Student: The target is a YokE-like PH domain-containing protein from Bacillaceae.

Target sequence: MIADLQILHQQLKKNETIQGSIRCSLEVFIYKKIVRPGMLAATEKRLIFCADSIPGNELIESFDYANIEAIQLTRNLMNQYITIKYKKDTIKFKQLISEDIEDFMTKIKTYK

Starting minibinder sequence: DDDDIKKLRKKVKKRLKKLRKKFKKSKNKNFRQYSDAVLDQVEEMLPFAKSKKELKSYLKVLSEYVKLYKKVNQ

Backbone model:
Amino acid sequence: MIADLQILHQQLKKNETIQGSIRCSLEVFIYKKIVRPGMLAATEKRLIFCADSIPGNELIESFDYANIEAIQLTRNLMNQYITIKYKKDTIKFKQLISEDIEDFMTKIKTYK
Amino acid sequence: DDDDIKKLRKKVKKRLKKLRKKFKKSKNKNFRQYSDAVLDQVEEMLPFAKSKKELKSYLKVLSEYVKLYKKVNQ
């Protein structure tokens, strides 16, 4: 199941809406560093990520703005990724394949 | 049916091989890495798929990645 706005909408709370979304990979650590492709959405309250999945490897992660200490977009000719400091953890979103990354970052800053 | 499952598993394997070759040609480095991750997941999980429903879901994910490939490389 590829993550899309319909699947993400099913995860939302009452009166919560998606303000912007991008396709990217979430970096996770399982014995080693791997990435999970999916969709990252910004709502009024949080970032929410749904991975593209097959049965048995579903992944949904939520990062409420109140616990995000820092957000950084790194973009140059060689690298393009979003880093957040969430509580004590560094969370990285890589392989940003959507076109409107700056617009997405603006949406996050509007609601954070 | 066990025969249908064997046919679907073989179809998924064939599709994976084809898509790896196709996606490797993308000029978009982010897409090559993005797509490789899901191809690896499908390949890793494939021997453990037990039902037609699971195998068809693999084919559907791969078909959606073909659509992403077209969008990114257009």

Tutor: All structures and binding changes here are computational predictions, not experimental observations.

Student: How does Y34W+S57F affect the binder's recognition of the target?

Tutor: Predicted recognition suffers greatly. Binder Y34, on helix 2, originally lies against target R23, C24, P37, Q95 and I97, hydrogen bonding to D52 and the G38 backbone. Binder S57, on helix 3, touches target P55. Two larger side chains may crowd the interface, but the mutant cannot be placed reliably, so the cause is uncertain. The starting design remains our template.

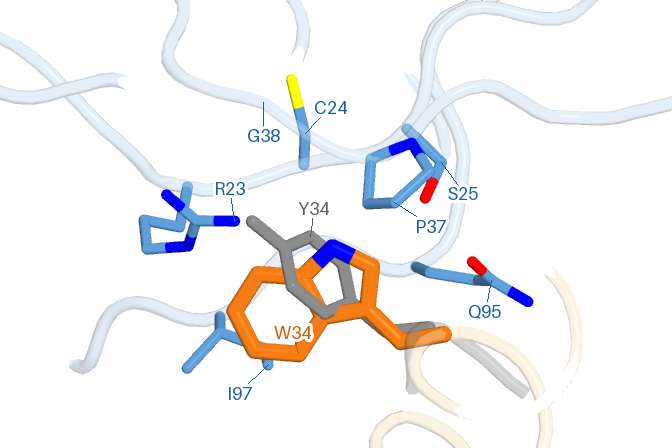
Y34W near target R23, P37 and I97, with the old side chain gray, the new one orange and target residues blue. Throughout, dashed lines are the polar contacts of just the one model drawn; the text counts only contacts that most of the models share.

Student: Before I order N30Q, does it hurt binding?

Tutor: Yes, predicted binding suffers. The longer amide keeps this helix 2 position against target Q95 and adds a hydrogen bond to the target's L96 backbone, so the contacts don't explain the loss.

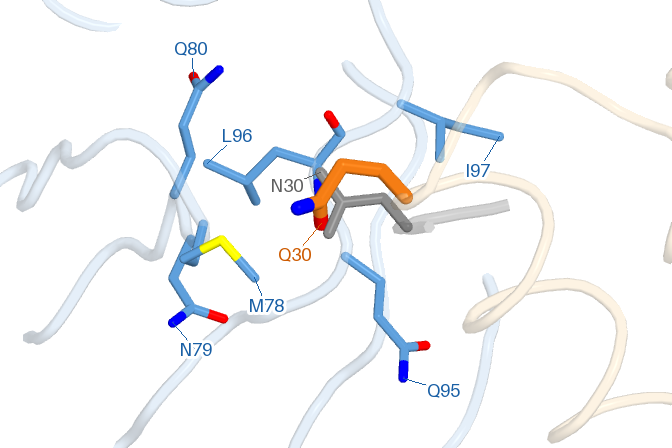
N30Q beside target Q95, L96 and I97.

Student: Does N30T+A37R hold the target more firmly than the template does?

Tutor: No, far less firmly in the model. In the template, N30 touches target Q95, and A37, also on helix 2, rests on target P37. Arginine may not fit where alanine sits, but the mutant has no dependable bound structure, and either mutation could be responsible.

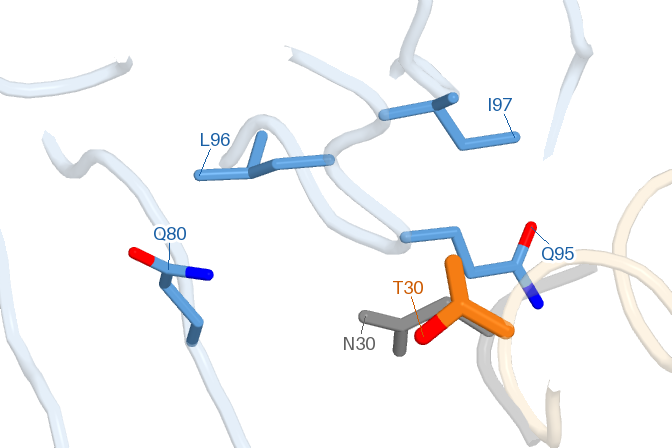
N30T near target Q95, L96 and I97.

Student: What does V61I do to recognition?

Tutor: Predicted recognition improves. On helix 3, valine touches only target M1, whereas isoleucine also reaches D52, S53 and I54. Its extra carbon probably fills spare space, outweighing a lost hydrogen bond between binder Q41 and target R36. This mutant becomes the template.

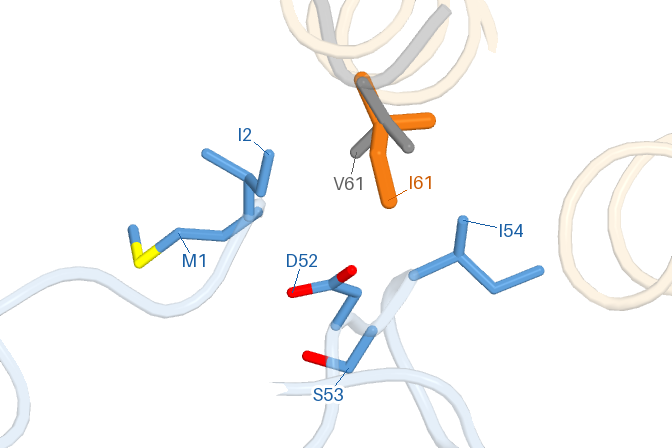
V61I among target M1, D52, S53 and I54.

Student: Would L19N+Y34S hurt binding?

Tutor: No, it is actually predicted to help, and both mutations join the template. Binder position 19, on helix 1, has no lasting target contact either way. Serine at 34 gives up tyrosine's hydrogen bonds and keeps only target P37. Meanwhile, binder Y65 gains a hydrogen bond to target R23, and binder E64 reaches target M1 and bonds to the I2 backbone. Removing the ring may let helix 3 settle better, though this pair alone cannot assign credit.

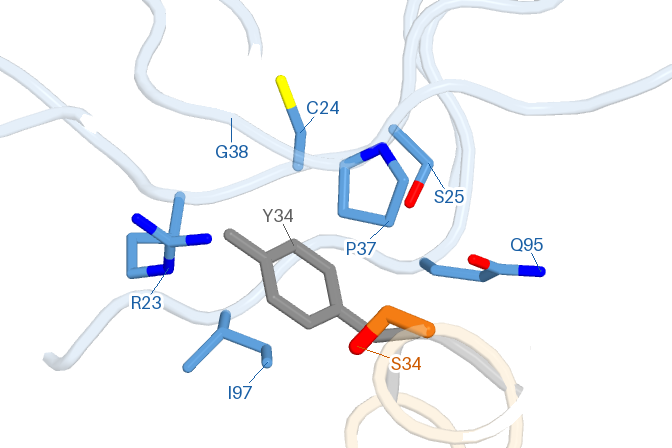
Y34S near target R23, P37 and G38.

Student: Is the target bound more firmly with V38L+Q41N?

Tutor: No, about as firmly in the prediction, so the template stays. On helix 2, V38 rests on target P37 and Q41 hydrogen bonds to target N57. Leucine only grazes P37 and D52, and the shorter asparagine scarcely reaches N57. The original contacts may contribute little.

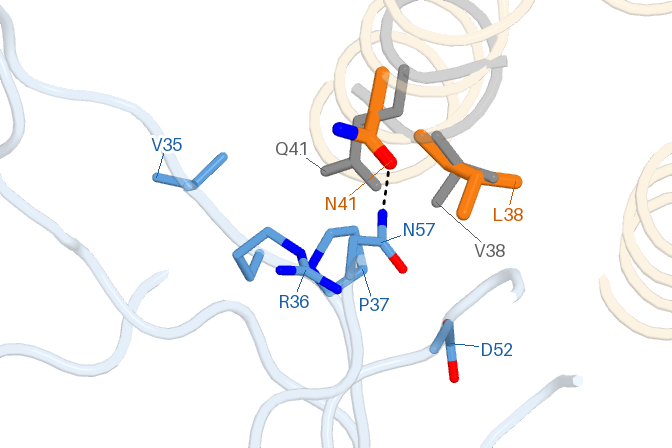
V38L+Q41N near target P37, D52 and N57.

Student: How does recognition respond to E64Y?

Tutor: It suffers in the model. Tyrosine keeps target I2 and hydrogen bonds to R23, but loses glutamate's M1 contact and its bond to the I2 backbone. Binder I61, Y65 and L68 also lose contacts with target M1 or I2, suggesting that the ring unsettles helix 3 against the start of the target chain.

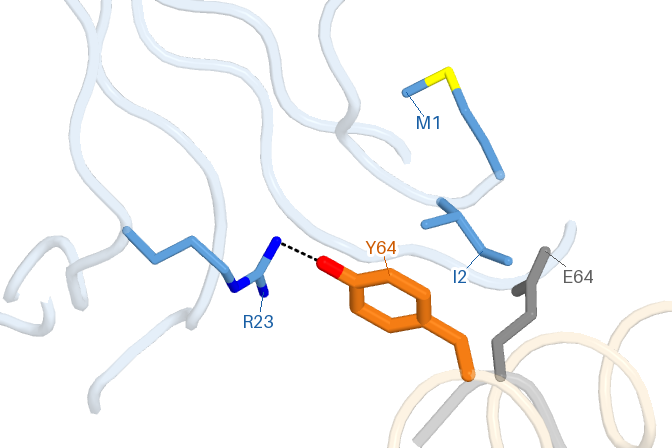
E64Y beside target M1, I2 and R23.

Student: Before K22L goes on the order sheet, does it harm binding?

Tutor: No, it is predicted to be essentially neutral. Neither lysine nor leucine at this helix 1 position keeps in touch with the target, which probably explains why. The template retains lysine.

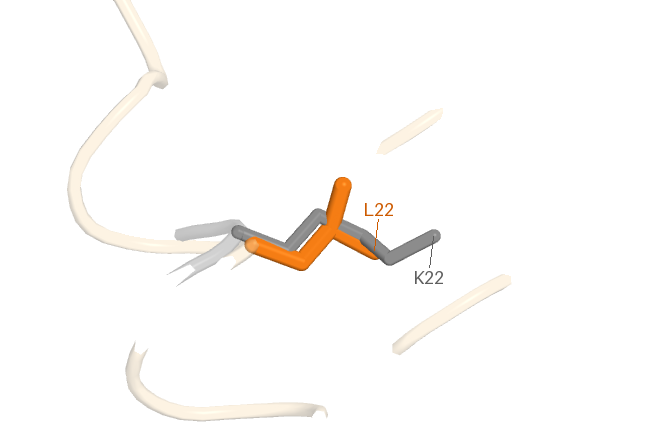
K22L, with no target residue close enough to be drawn.

Student: Does S34M+V72I give a firmer hold?

Tutor: No, the computed hold is weaker. Serine touches only target P37, while methionine adds R23, C24, Q95 and I97. On helix 3, isoleucine at 72 lies against target I97, which valine merely brushes. Refilling position 34 may carry a cost, but the added contacts don't reveal it.

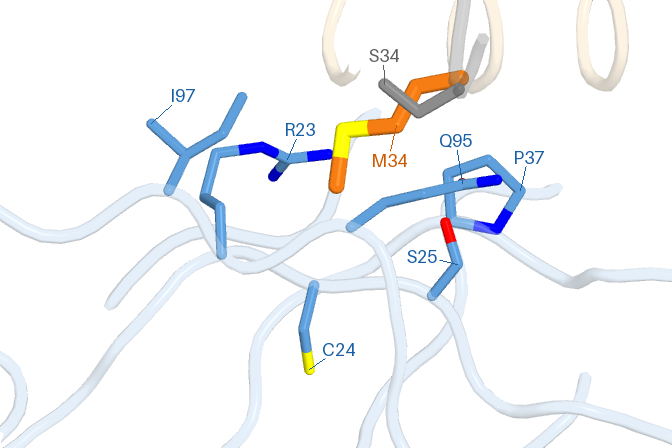
S34M near target R23, P37 and I97.

Student: And what is the effect of S34M+Q41N on recognition?

Tutor: Predicted recognition suffers. Methionine makes the same broad contacts, and asparagine at 41 preserves the hydrogen bond to target N57. S34M is common to both weaker mutants, making it the likelier cause, although it is never tested alone.

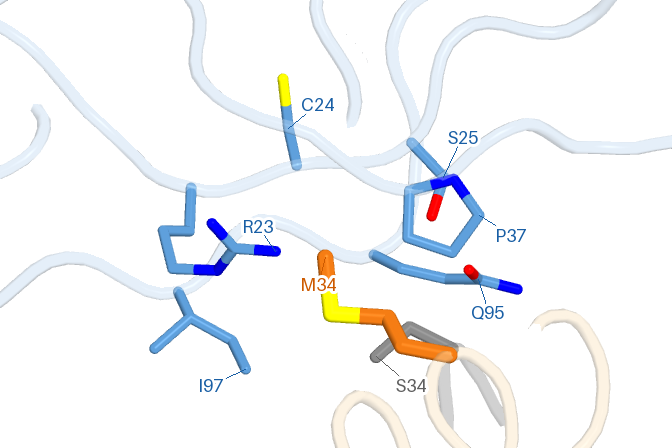
S34M beside target C24, P37 and Q95.

Student: Does Q33R+S34Y hurt binding?

Tutor: Yes, modelled binding suffers. Binder position 33, on helix 2, touches target Q95 with either side chain. Tyrosine recovers its hydrogen bonds to target R23, D52 and the G38 backbone, but binder Y65 loses its bond to R23 and binder E64 leaves target M1. The two tyrosines may compete for R23, though Q33R could also contribute.

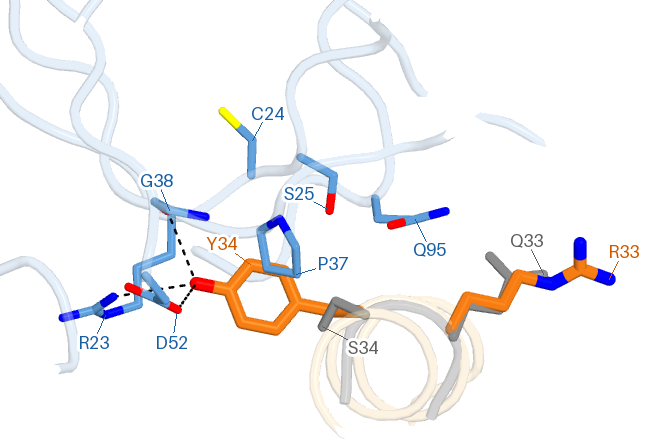
Q33R+S34Y near target R23, D52 and Q95.

Student: I'm curious whether S34H+Y58F binds the target more firmly.

Tutor: No, much less firmly by prediction. Histidine reaches beyond target P37, hydrogen bonding to R23 and S25, while binder I61 loses target S53 and binder E64 loses target M1. Position 58, on helix 3, still touches target I54 without its hydroxyl. Bulk at 34 again seems to disturb helix 3, but the two effects aren't separated.

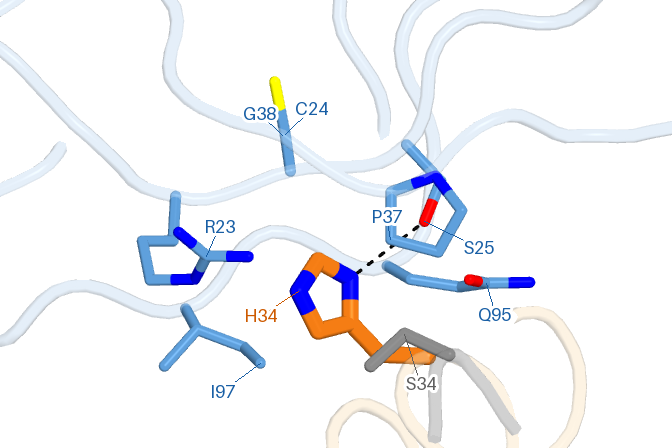
S34H near target R23, S25 and P37.

Student: How does Y65L affect recognition?

Tutor: Predicted recognition falls sharply. This helix 3 tyrosine lies against target I2 and D52 and hydrogen bonds to R23 and D52. Leucine keeps only I2. It lacks the reach and the hydroxyl to engage those charged side chains, which probably accounts for the loss.

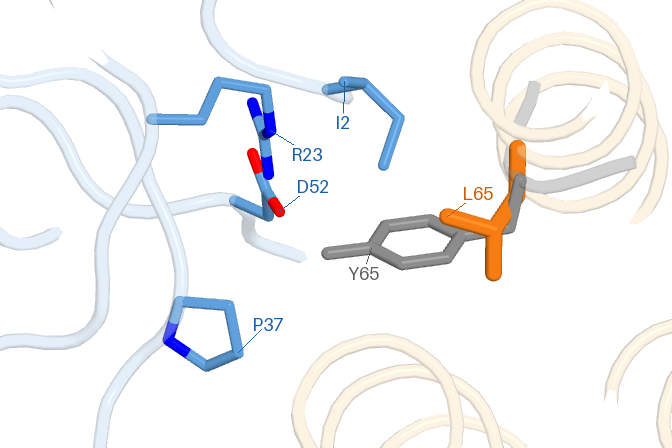
Y65L beside target I2, R23 and D52.

Student: Would ordering V38Y+E64Y cost me any binding?

Tutor: Yes, a great deal in the model. Binder position 38 trades target P37 for D52, and position 64 loses target M1 and the I2 backbone bond. Binder A37 and S57 also leave target P37 and P55, suggesting a wider shift. E64Y is unfavorable alone, and the second ring may add crowding.

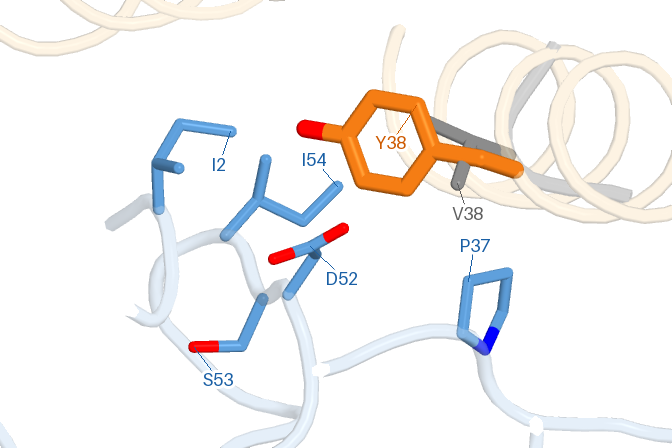
V38Y near target P37, D52 and I54.

Student: Does M45E leave the target more firmly bound?

Tutor: No, the expected hold is about the same. Both side chains touch target I54 from helix 2, so glutamate's carbon stem may stand in for methionine. The template is unchanged.

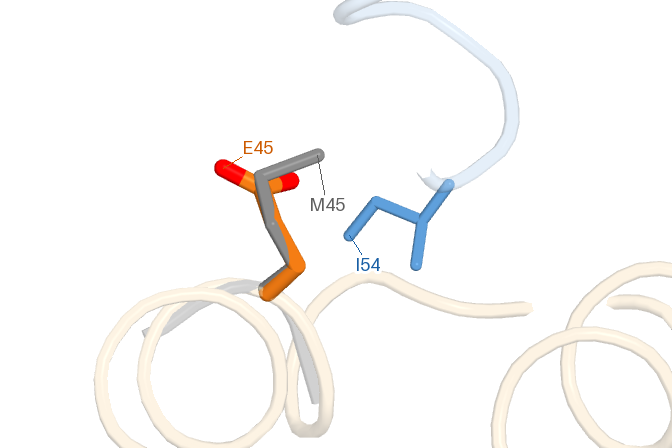
M45E beside target I54.

Student: What happens to recognition with Q41Y+E64Y?

Tutor: It suffers greatly in the prediction. Tyrosine at 41 lies against target I54 and N57 but loses glutamine's hydrogen bond. Tyrosine at 64 again trades target M1 and the I2 backbone bond for R23. Binder I61 loses both target M1 and I54, so the rings may displace useful packing.

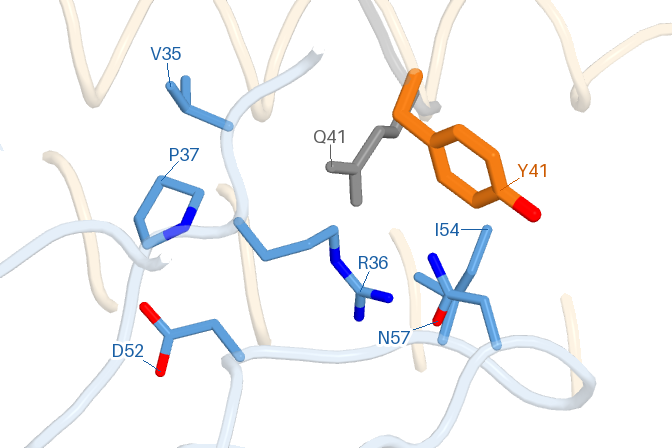
Q41Y near target R36, I54 and N57.

Student: Is N30M harmful to binding?

Tutor: Yes, predicted binding drops steeply. In this template, N30 touches target Q95 and hydrogen bonds to the L96 backbone. Methionine touches Q95 and I97 but loses that bond. Since glutamine makes the bond in the starting design and still fares worse, both length and polarity probably matter.

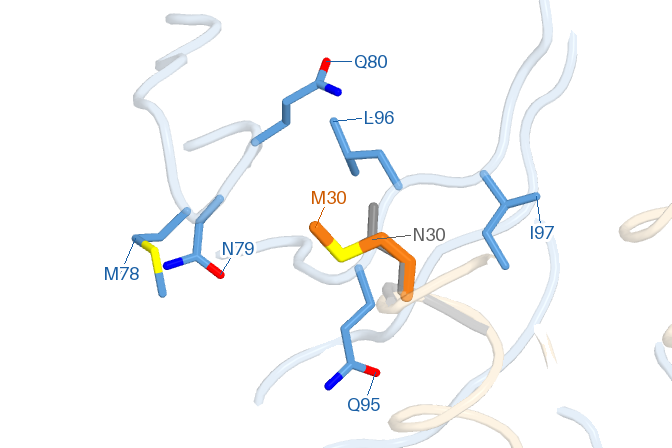
N30M beside target Q95, L96 and I97.

Student: Which design comes out best overall?

Tutor: The template carrying L19N+Y34S+V61I, which is predicted to bind far better than the start and has a confidently modelled interface.

Final sequence: DDDDIKKLRKKVKKRLKKNRKKFKKSKNKNFRQSSDAVLDQVEEMLPFAKSKKELKSYLKILSEYVKLYKKVNQ

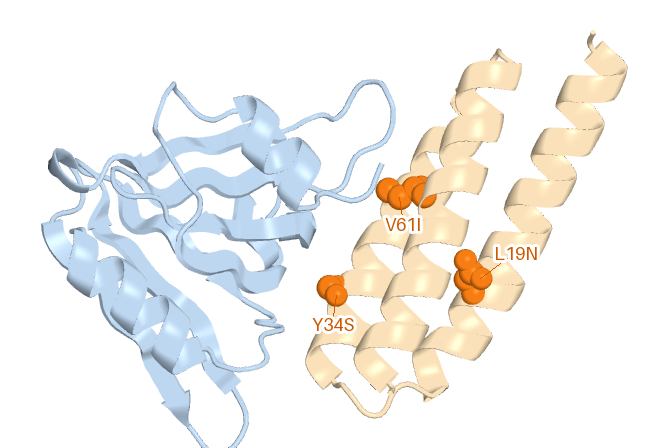
The final complex, with the target pale blue, the binder pale orange and the side chains of L19N+Y34S+V61I as orange spheres.

Student: So what does this target want from a binder?

Tutor: The predictions favor a close fit along helices 2 and 3. On helix 3, that means isoleucine at 61 against target M1 and D52 to I54, glutamate at 64 bonding to the target's I2 backbone, and tyrosine at 65 bonding to target R23 and D52. On helix 2, they favor a short amide at 30 beside the target's L96 backbone and, judging from paired mutations, a small serine at 34 against target P37. Binder positions 22 and 45 tolerate the replacements tried.

They argue against lengthening residue 30, putting leucine at 65 or tyrosine at 64, and refilling position 34. Large side chains at 37, 38, 41 and 57 are suspect too, though each appears only alongside another mutation. Extra contacts at one position can come at the expense of its neighbors, so judge each mutation across the whole interface.